Scientist: The target is a bacterial DUF5615 domain-containing protein, or possibly one domain of it: MKILLDNCVDWRLARSLPDHEVAHARELGWQALTNGRLLTAAEEDGFAVIVTVDKNFRFQQNPDGRSISVVTLSPVLVKLEELLPLIPQLNEVLAKLEAGSFTVIN

The starting design is an 82-residue minibinder: MSRAEALRRLKALHQDFQNKVMDLWYGDVADREEALREIERARERVVAELERVVPALTAEEAAAWRKRIGRLYAFYRELRAQ

Predicted starting complex, target first:
């Protein structure tokens, strides 16, 4: 599926998602978009899901009714070595992903 | 070649181009000048493959691919200018 990594997500995480089309907000020029504008832009570009580390995303935006979903990765520290252990759970969520859903992985 | 095979090759070449640009961004390159040349060659391969497979794509699909490649190249140009 088409996955957008939010600006604060380490791009190197994409190496663990080889069966997906992954883009990063920075390569698209979206690094400064608010969460609402990011959702809209990603939905219009045909992304299925935004993967973020912003724990506040759920309080700012509700993807319900949209074609795009949000998954928040919530490690203790936001760095690659803390994100990599979450990949098995992320893969399970992506396999069952429903449009407009919001999921937190920790 | 089949549509599925054509798309798989195009995606692989695009992924290679993307990885090289992102390696430059993260400073994961041993030789900057070599990396810049490799990125240009990787872009050329993606563009050539896209043009080869355009007959198997809808106009909307082809436009989406050109946009994707163009955005990534624009980001690379930002990095190169730094």
């Amino acid at each position: 599926m088409k996955i957008l990594l939010d600006n604060c997500v380490d791009w190197r995480l994409a190496r663990s998602l080889p069966d997906h089309e992954v883009a990063h907000a920075r390569e698209l020029g979206w690094q400064a978009l608010t969460n609402g504008r990011l959702l809209t832009a990603a939905e219009e570009d045909g992304f299925a899901v935004i993967v973020t580390v912003d724990k506040n995303f759920r309080f700012q935006q509700n993807p319900d009714g949209r074609s795009i979903s949000v998954v928040t990765l919530s490690p203790v520290l936001v760095k690659l070595e803390e994100l990599l252990p979450l990949i098995p759970q992320l893969n399970e969520v992506l396999a069952k992903l429903e449009a407009g859903s919001f999921t937190v992985i920790n | 070649m089949s549509r599925a095979e054509a798309l798989r090759r195009l995606k692989a070449l695009h992924q290679d181009f993307q990885n090289k640009v992102m390696d430059l961004w993260y400073g994961d390159v041993a030789d900057r000048e070599e990396a810049l040349r490799e990125i240009e060659r990787a872009r050329e391969r993606v563009v050539a493959e896209l043009e080869r497979v355009v007959p198997a794509l809808t106009a909307e699909e082809a436009a989406a691919w050109r946009k994707r490649i163009g955005r990534l190249y624009a980001f690379y140009r930002e990095l190169r200018a730094q």

How does it sit on the target?

Colleague: All the structures and effects here are computed predictions, with no binding measurements behind them. On binder helix 1, Q18, M22, W25 and Y26 cover a patch around target W11 and H24. On helix 3, L72 and F75 rest against target E27. Salt bridges join binder D23 to target R15, R68 to target E21, K67 and R71 to target D45, and E78 to target R26.

Scientist: The first step combines Q18Y, D28N and F75Y. What happens?

Colleague: The design is predicted to bind far worse, and no reliable complex emerges. Originally, binder Q18 hydrogen-bonds to target E27 and the V22 backbone, binder loop residue D28 grazes target R12 and R15, and F75 lies against target R26 and E27. Any of the replacements could be responsible.

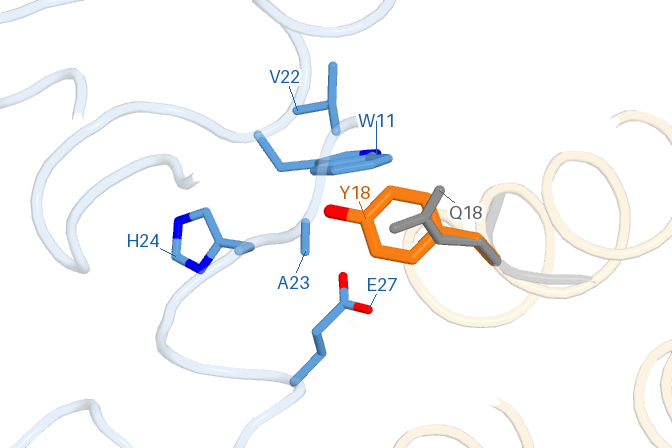
Q18Y overlaid on the earlier pose near target W11, V22 and E27, with the old side chain gray, the new one orange and target residues blue. Each close-up shows one of several predicted models, with close polar atoms joined by dashes; a bond that most other predictions lack is treated as absent in the text.

Scientist: What about M22G, A48R and F75L?

Colleague: Together they are predicted to impair binding severely, leaving the placement uncertain. Glycine removes the side chain that covers target W11 and H24, and may loosen helix 1. Binder A48, on helix 2, has no lasting target contact, and leucine removes the ring at 75. Their effects can't be separated here.

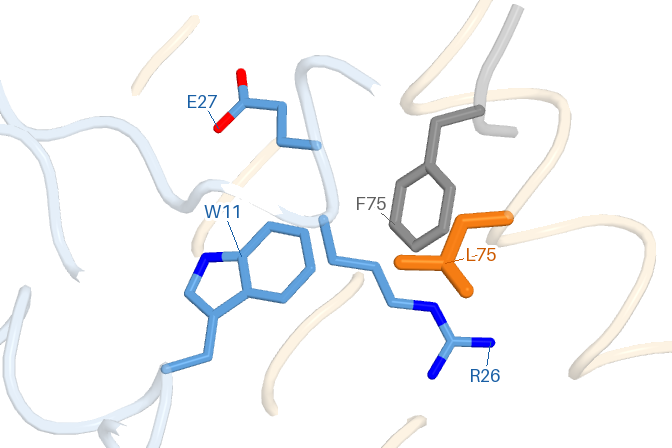
F75L with target W11, R26 and E27.

Scientist: And W25F alone?

Colleague: It is predicted to be very harmful. Binder W25 leans on target H24 and R26, whereas the variant finds no dependable position. Phenylalanine is still aromatic, so this spot may need tryptophan's broader ring system.

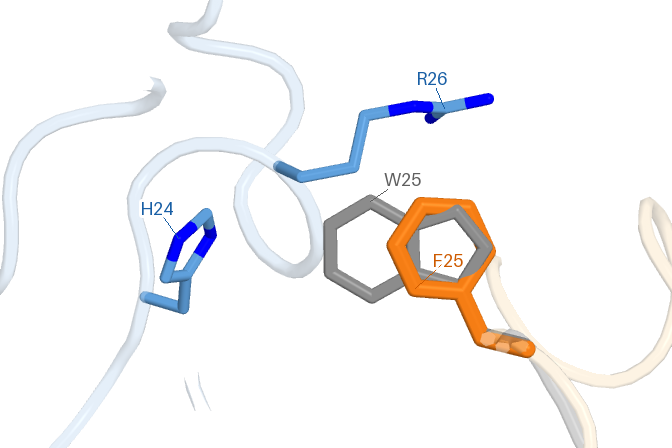
W25F beside target H24 and R26.

Scientist: What does F75L do by itself?

Colleague: That variant is predicted to bind much worse, with no convincing fit to the target. Leucine stays hydrophobic, but probably cannot match a flat ring laid along target R26 and E27. This replacement could account for the result with M22G and A48R, though it doesn't clear those two.

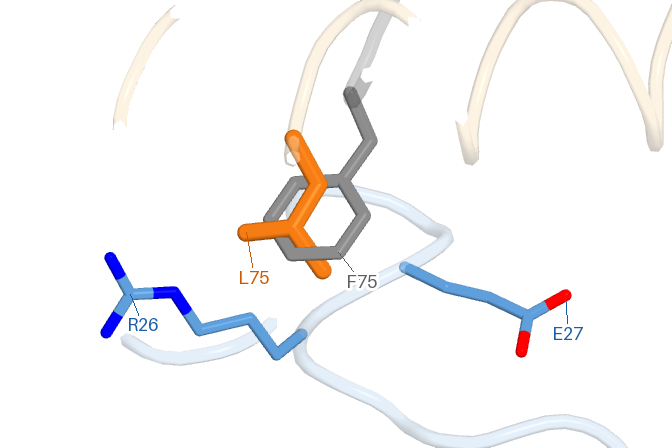
F75L beside target R26 and E27.

Scientist: How does R71F fare?

Colleague: It is predicted to impair binding greatly. Binder R71 both touches target L28 and pairs with target D45. The new arrangement is uncertain, but phenylalanine cannot form that salt bridge, which may explain the loss.

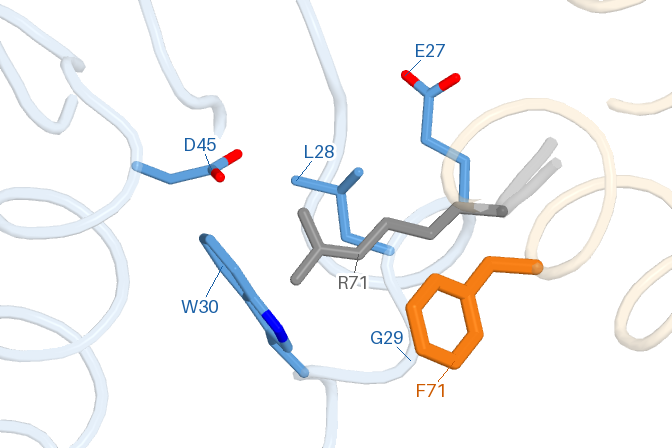
R71F near target L28, W30 and D45.

Scientist: Suppose the step is D23R.

Colleague: This is predicted to be very harmful, and the complex is poorly defined. Binder D23, on helix 1, pairs with target R15, so reversing its charge plausibly turns attraction into repulsion.

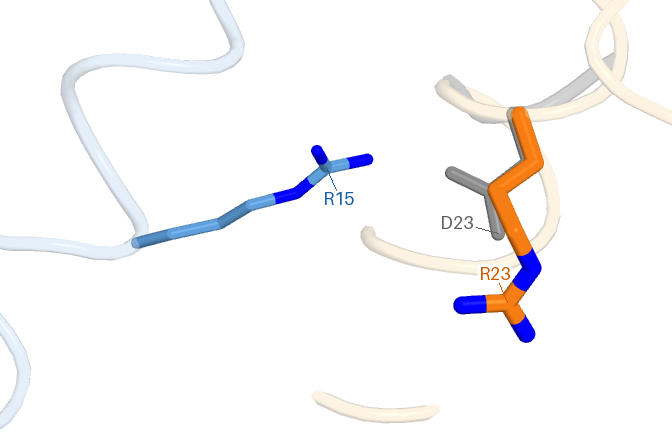
D23R overlaid on the earlier pose beside target R15.

Scientist: And R71E?

Colleague: It is predicted to bind worse. Glutamate only brushes target E27 and L28, and the bridge to target D45 is gone. Binder M22 also trades target H24 for E27. Both replacements at 71 suggest that this acidic area prefers a positive charge.

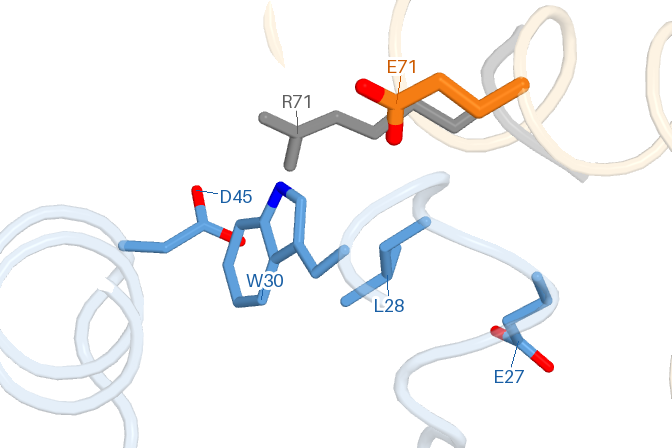
R71E near target E27, L28 and D45.

Scientist: What about Q18M?

Colleague: It is predicted to impair binding sharply, with no trustworthy placement, so the starting design remains the baseline. Methionine resembles glutamine in size but lacks its amide, so the hydrogen bonds to target E27 and V22 probably matter.

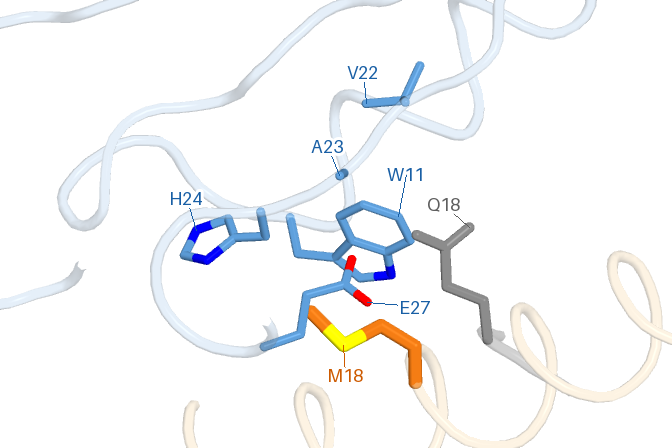
Q18M near target W11, V22 and E27.

Scientist: What comes of Q15R, V46L and W65Y?

Colleague: They are predicted to improve binding, and all three enter the baseline. Binder Q15, on helix 1, has no steady partner, but arginine reaches target W11 and hydrogen-bonds to the backbone of target A14 and H20. Binder N19 also gains a hydrogen bond to target W11, while binder M22 and R68 gain packing against target E27 and E21, respectively. Positions 46 and 65, on helices 2 and 3, hold no lasting target contact before or after. Arginine is the likeliest contributor, though this step doesn't isolate it.

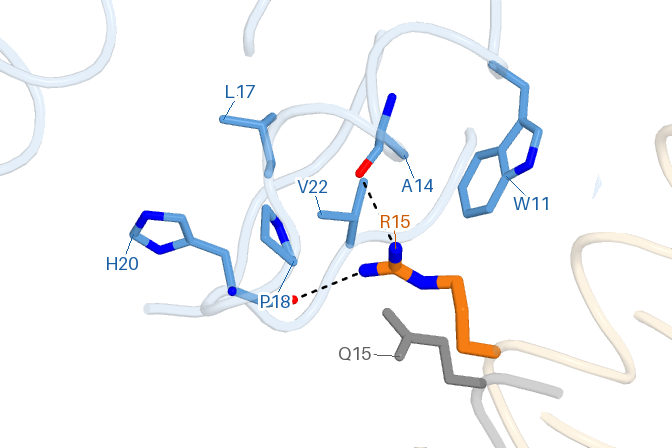
Q15R near target W11, A14 and H20.

Scientist: From there, what does R68K do?

Colleague: It is predicted to be helpful and is kept. At this helix 3 position, lysine retains the salt bridge to target E21, while giving up arginine's packing there and its hydrogen bond to the target V22 backbone. These contacts don't explain the gain.

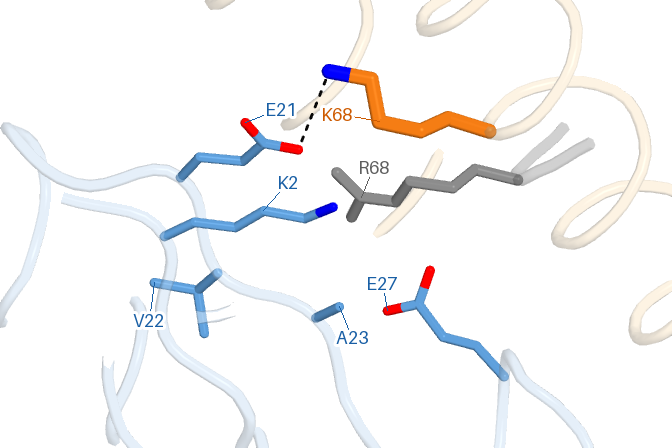
R68K near target K2, E21 and V22.

Scientist: And N19F, M22S and F75L together?

Colleague: That design is predicted to bind far worse. Binder F19 meets target A14 and R15 instead of hydrogen-bonding to W11. Serine bonds to target R15 but loses methionine's contact with target H24 and E27, and binder L75 exchanges target E27 for W11. The interface seems to shift, and no single replacement can be blamed.

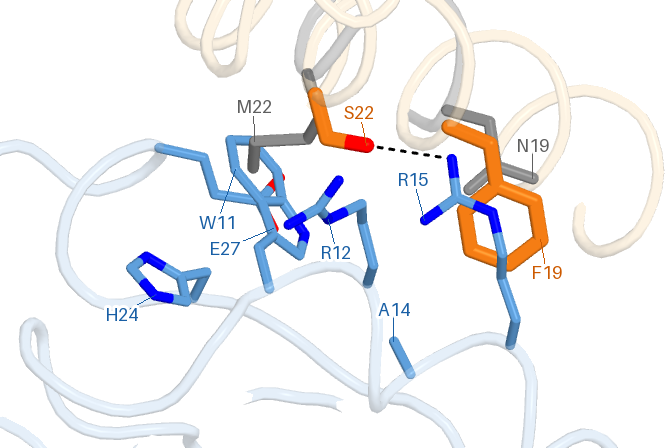
M22S and N19F near target W11, A14, R15 and H24.

Scientist: How about N19L?

Colleague: It is predicted to impair binding. Leucine only skims target W11 and cannot make asparagine's hydrogen bond, suggesting that this helix 1 position favors a polar group.

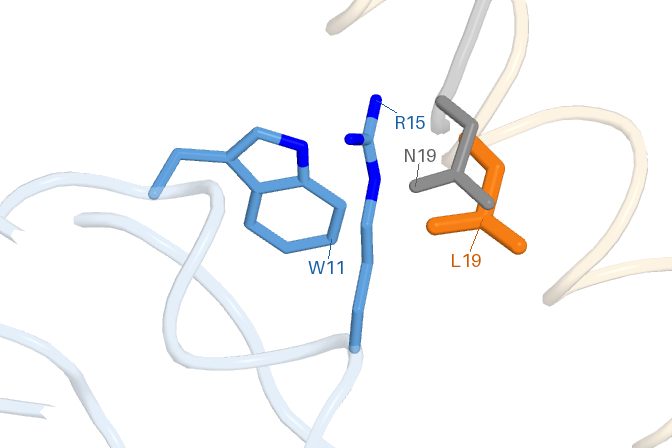
N19L beside target W11 and R15.

Scientist: What if the step is F75Y alone?

Colleague: It is predicted to be harmful. Tyrosine keeps the ring's contacts, reaches target W11 and hydrogen-bonds to target R26, but binder E78 loses its salt bridge to that arginine. The hydroxyl may displace a more valuable partner.

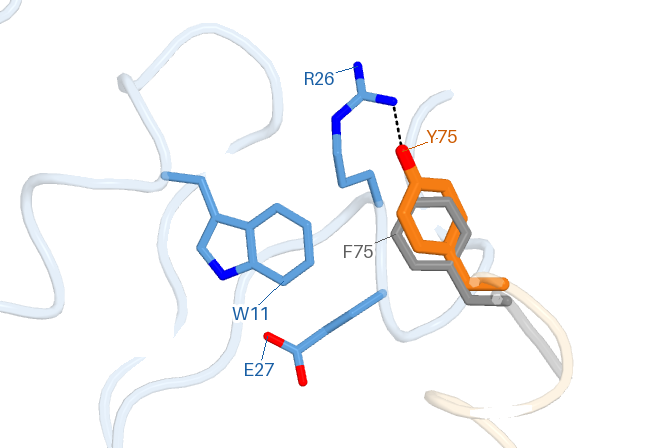
F75Y with target W11, R26 and E27.

Scientist: And R15Y on the binder?

Colleague: The variant is predicted to bind worse. Tyrosine merely grazes the target's own R15, losing the packing against target W11 and the backbone bonds to A14 and H20. That supports a role for arginine in the earlier gain.

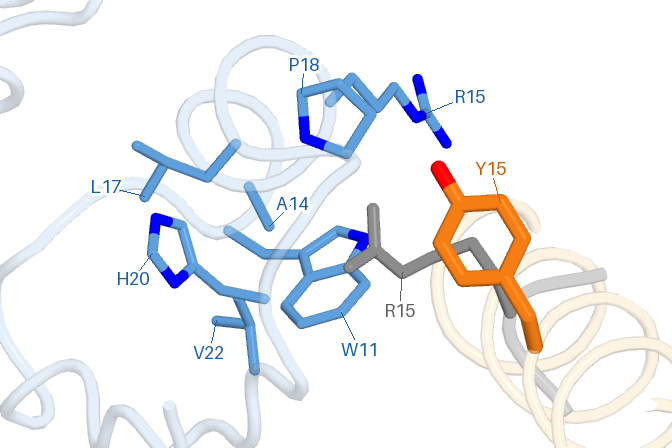
Binder R15Y near target W11, A14, R15 and H20.

Scientist: What does E78A do?

Colleague: It is predicted to impair binding greatly. Alanine at this helix 3 position makes no persistent target contact, so the lost salt bridge to target R26 is the likely cause, echoing F75Y.

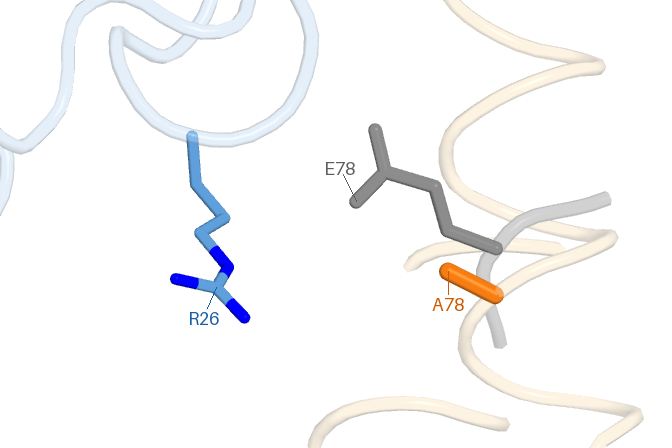
E78A beside target R26.

Scientist: And K11H?

Colleague: This is predicted to improve binding and joins the baseline. Lysine, on helix 1, hydrogen-bonds to the backbone of target D19, whereas histidine bonds to that of P18. Binder R15 also gains a bond to the backbone of target L17. The shorter side chain may fit this target loop better.

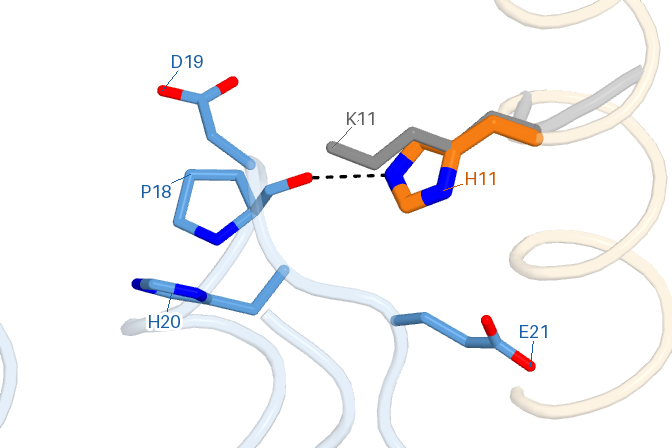
K11H near target P18, D19 and H20.

Scientist: Which design comes out best?

Colleague: The one carrying K11H, Q15R, V46L, W65Y and R68K. It is predicted to bind far better than the start, with a confidently modelled interface: MSRAEALRRLHALHRDFQNKVMDLWYGDVADREEALREIERARERLVAELERVVPALTAEEAAAYRKKIGRLYAFYRELRAQ

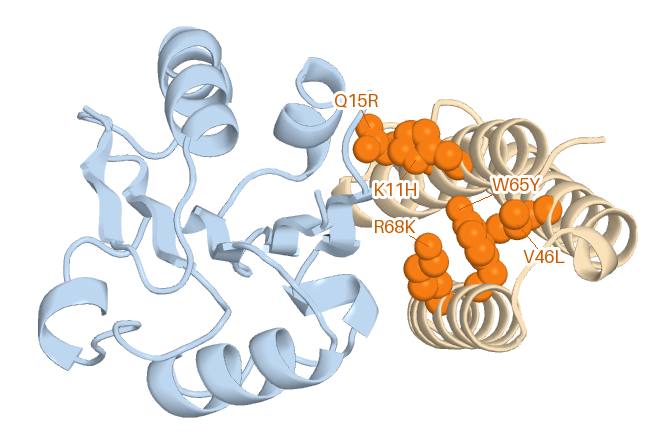
The final complex, with the target pale blue, the binder pale orange and side chains that differ from the start as orange spheres.

Scientist: So what does this target want from a binder?

Colleague: The predictions favor tryptophan at binder position 25 and phenylalanine at 75 against the target's H24 to E27 stretch. Binder M22 covers target W11, though it is never replaced alone. The predictions also favor hydrogen-bonding side chains: binder H11, R15 and Q18 for the target's backbone, and N19 for target W11. They favor matched charges too, with acids at binder 23 and 78 facing target R15 and R26, lysine at 68 facing target E21, and arginine at 71 facing target D45. They argue against shrinking those aromatics, adding a hydroxyl at 75, making 18 or 19 hydrophobic, and removing or reversing the paired charges.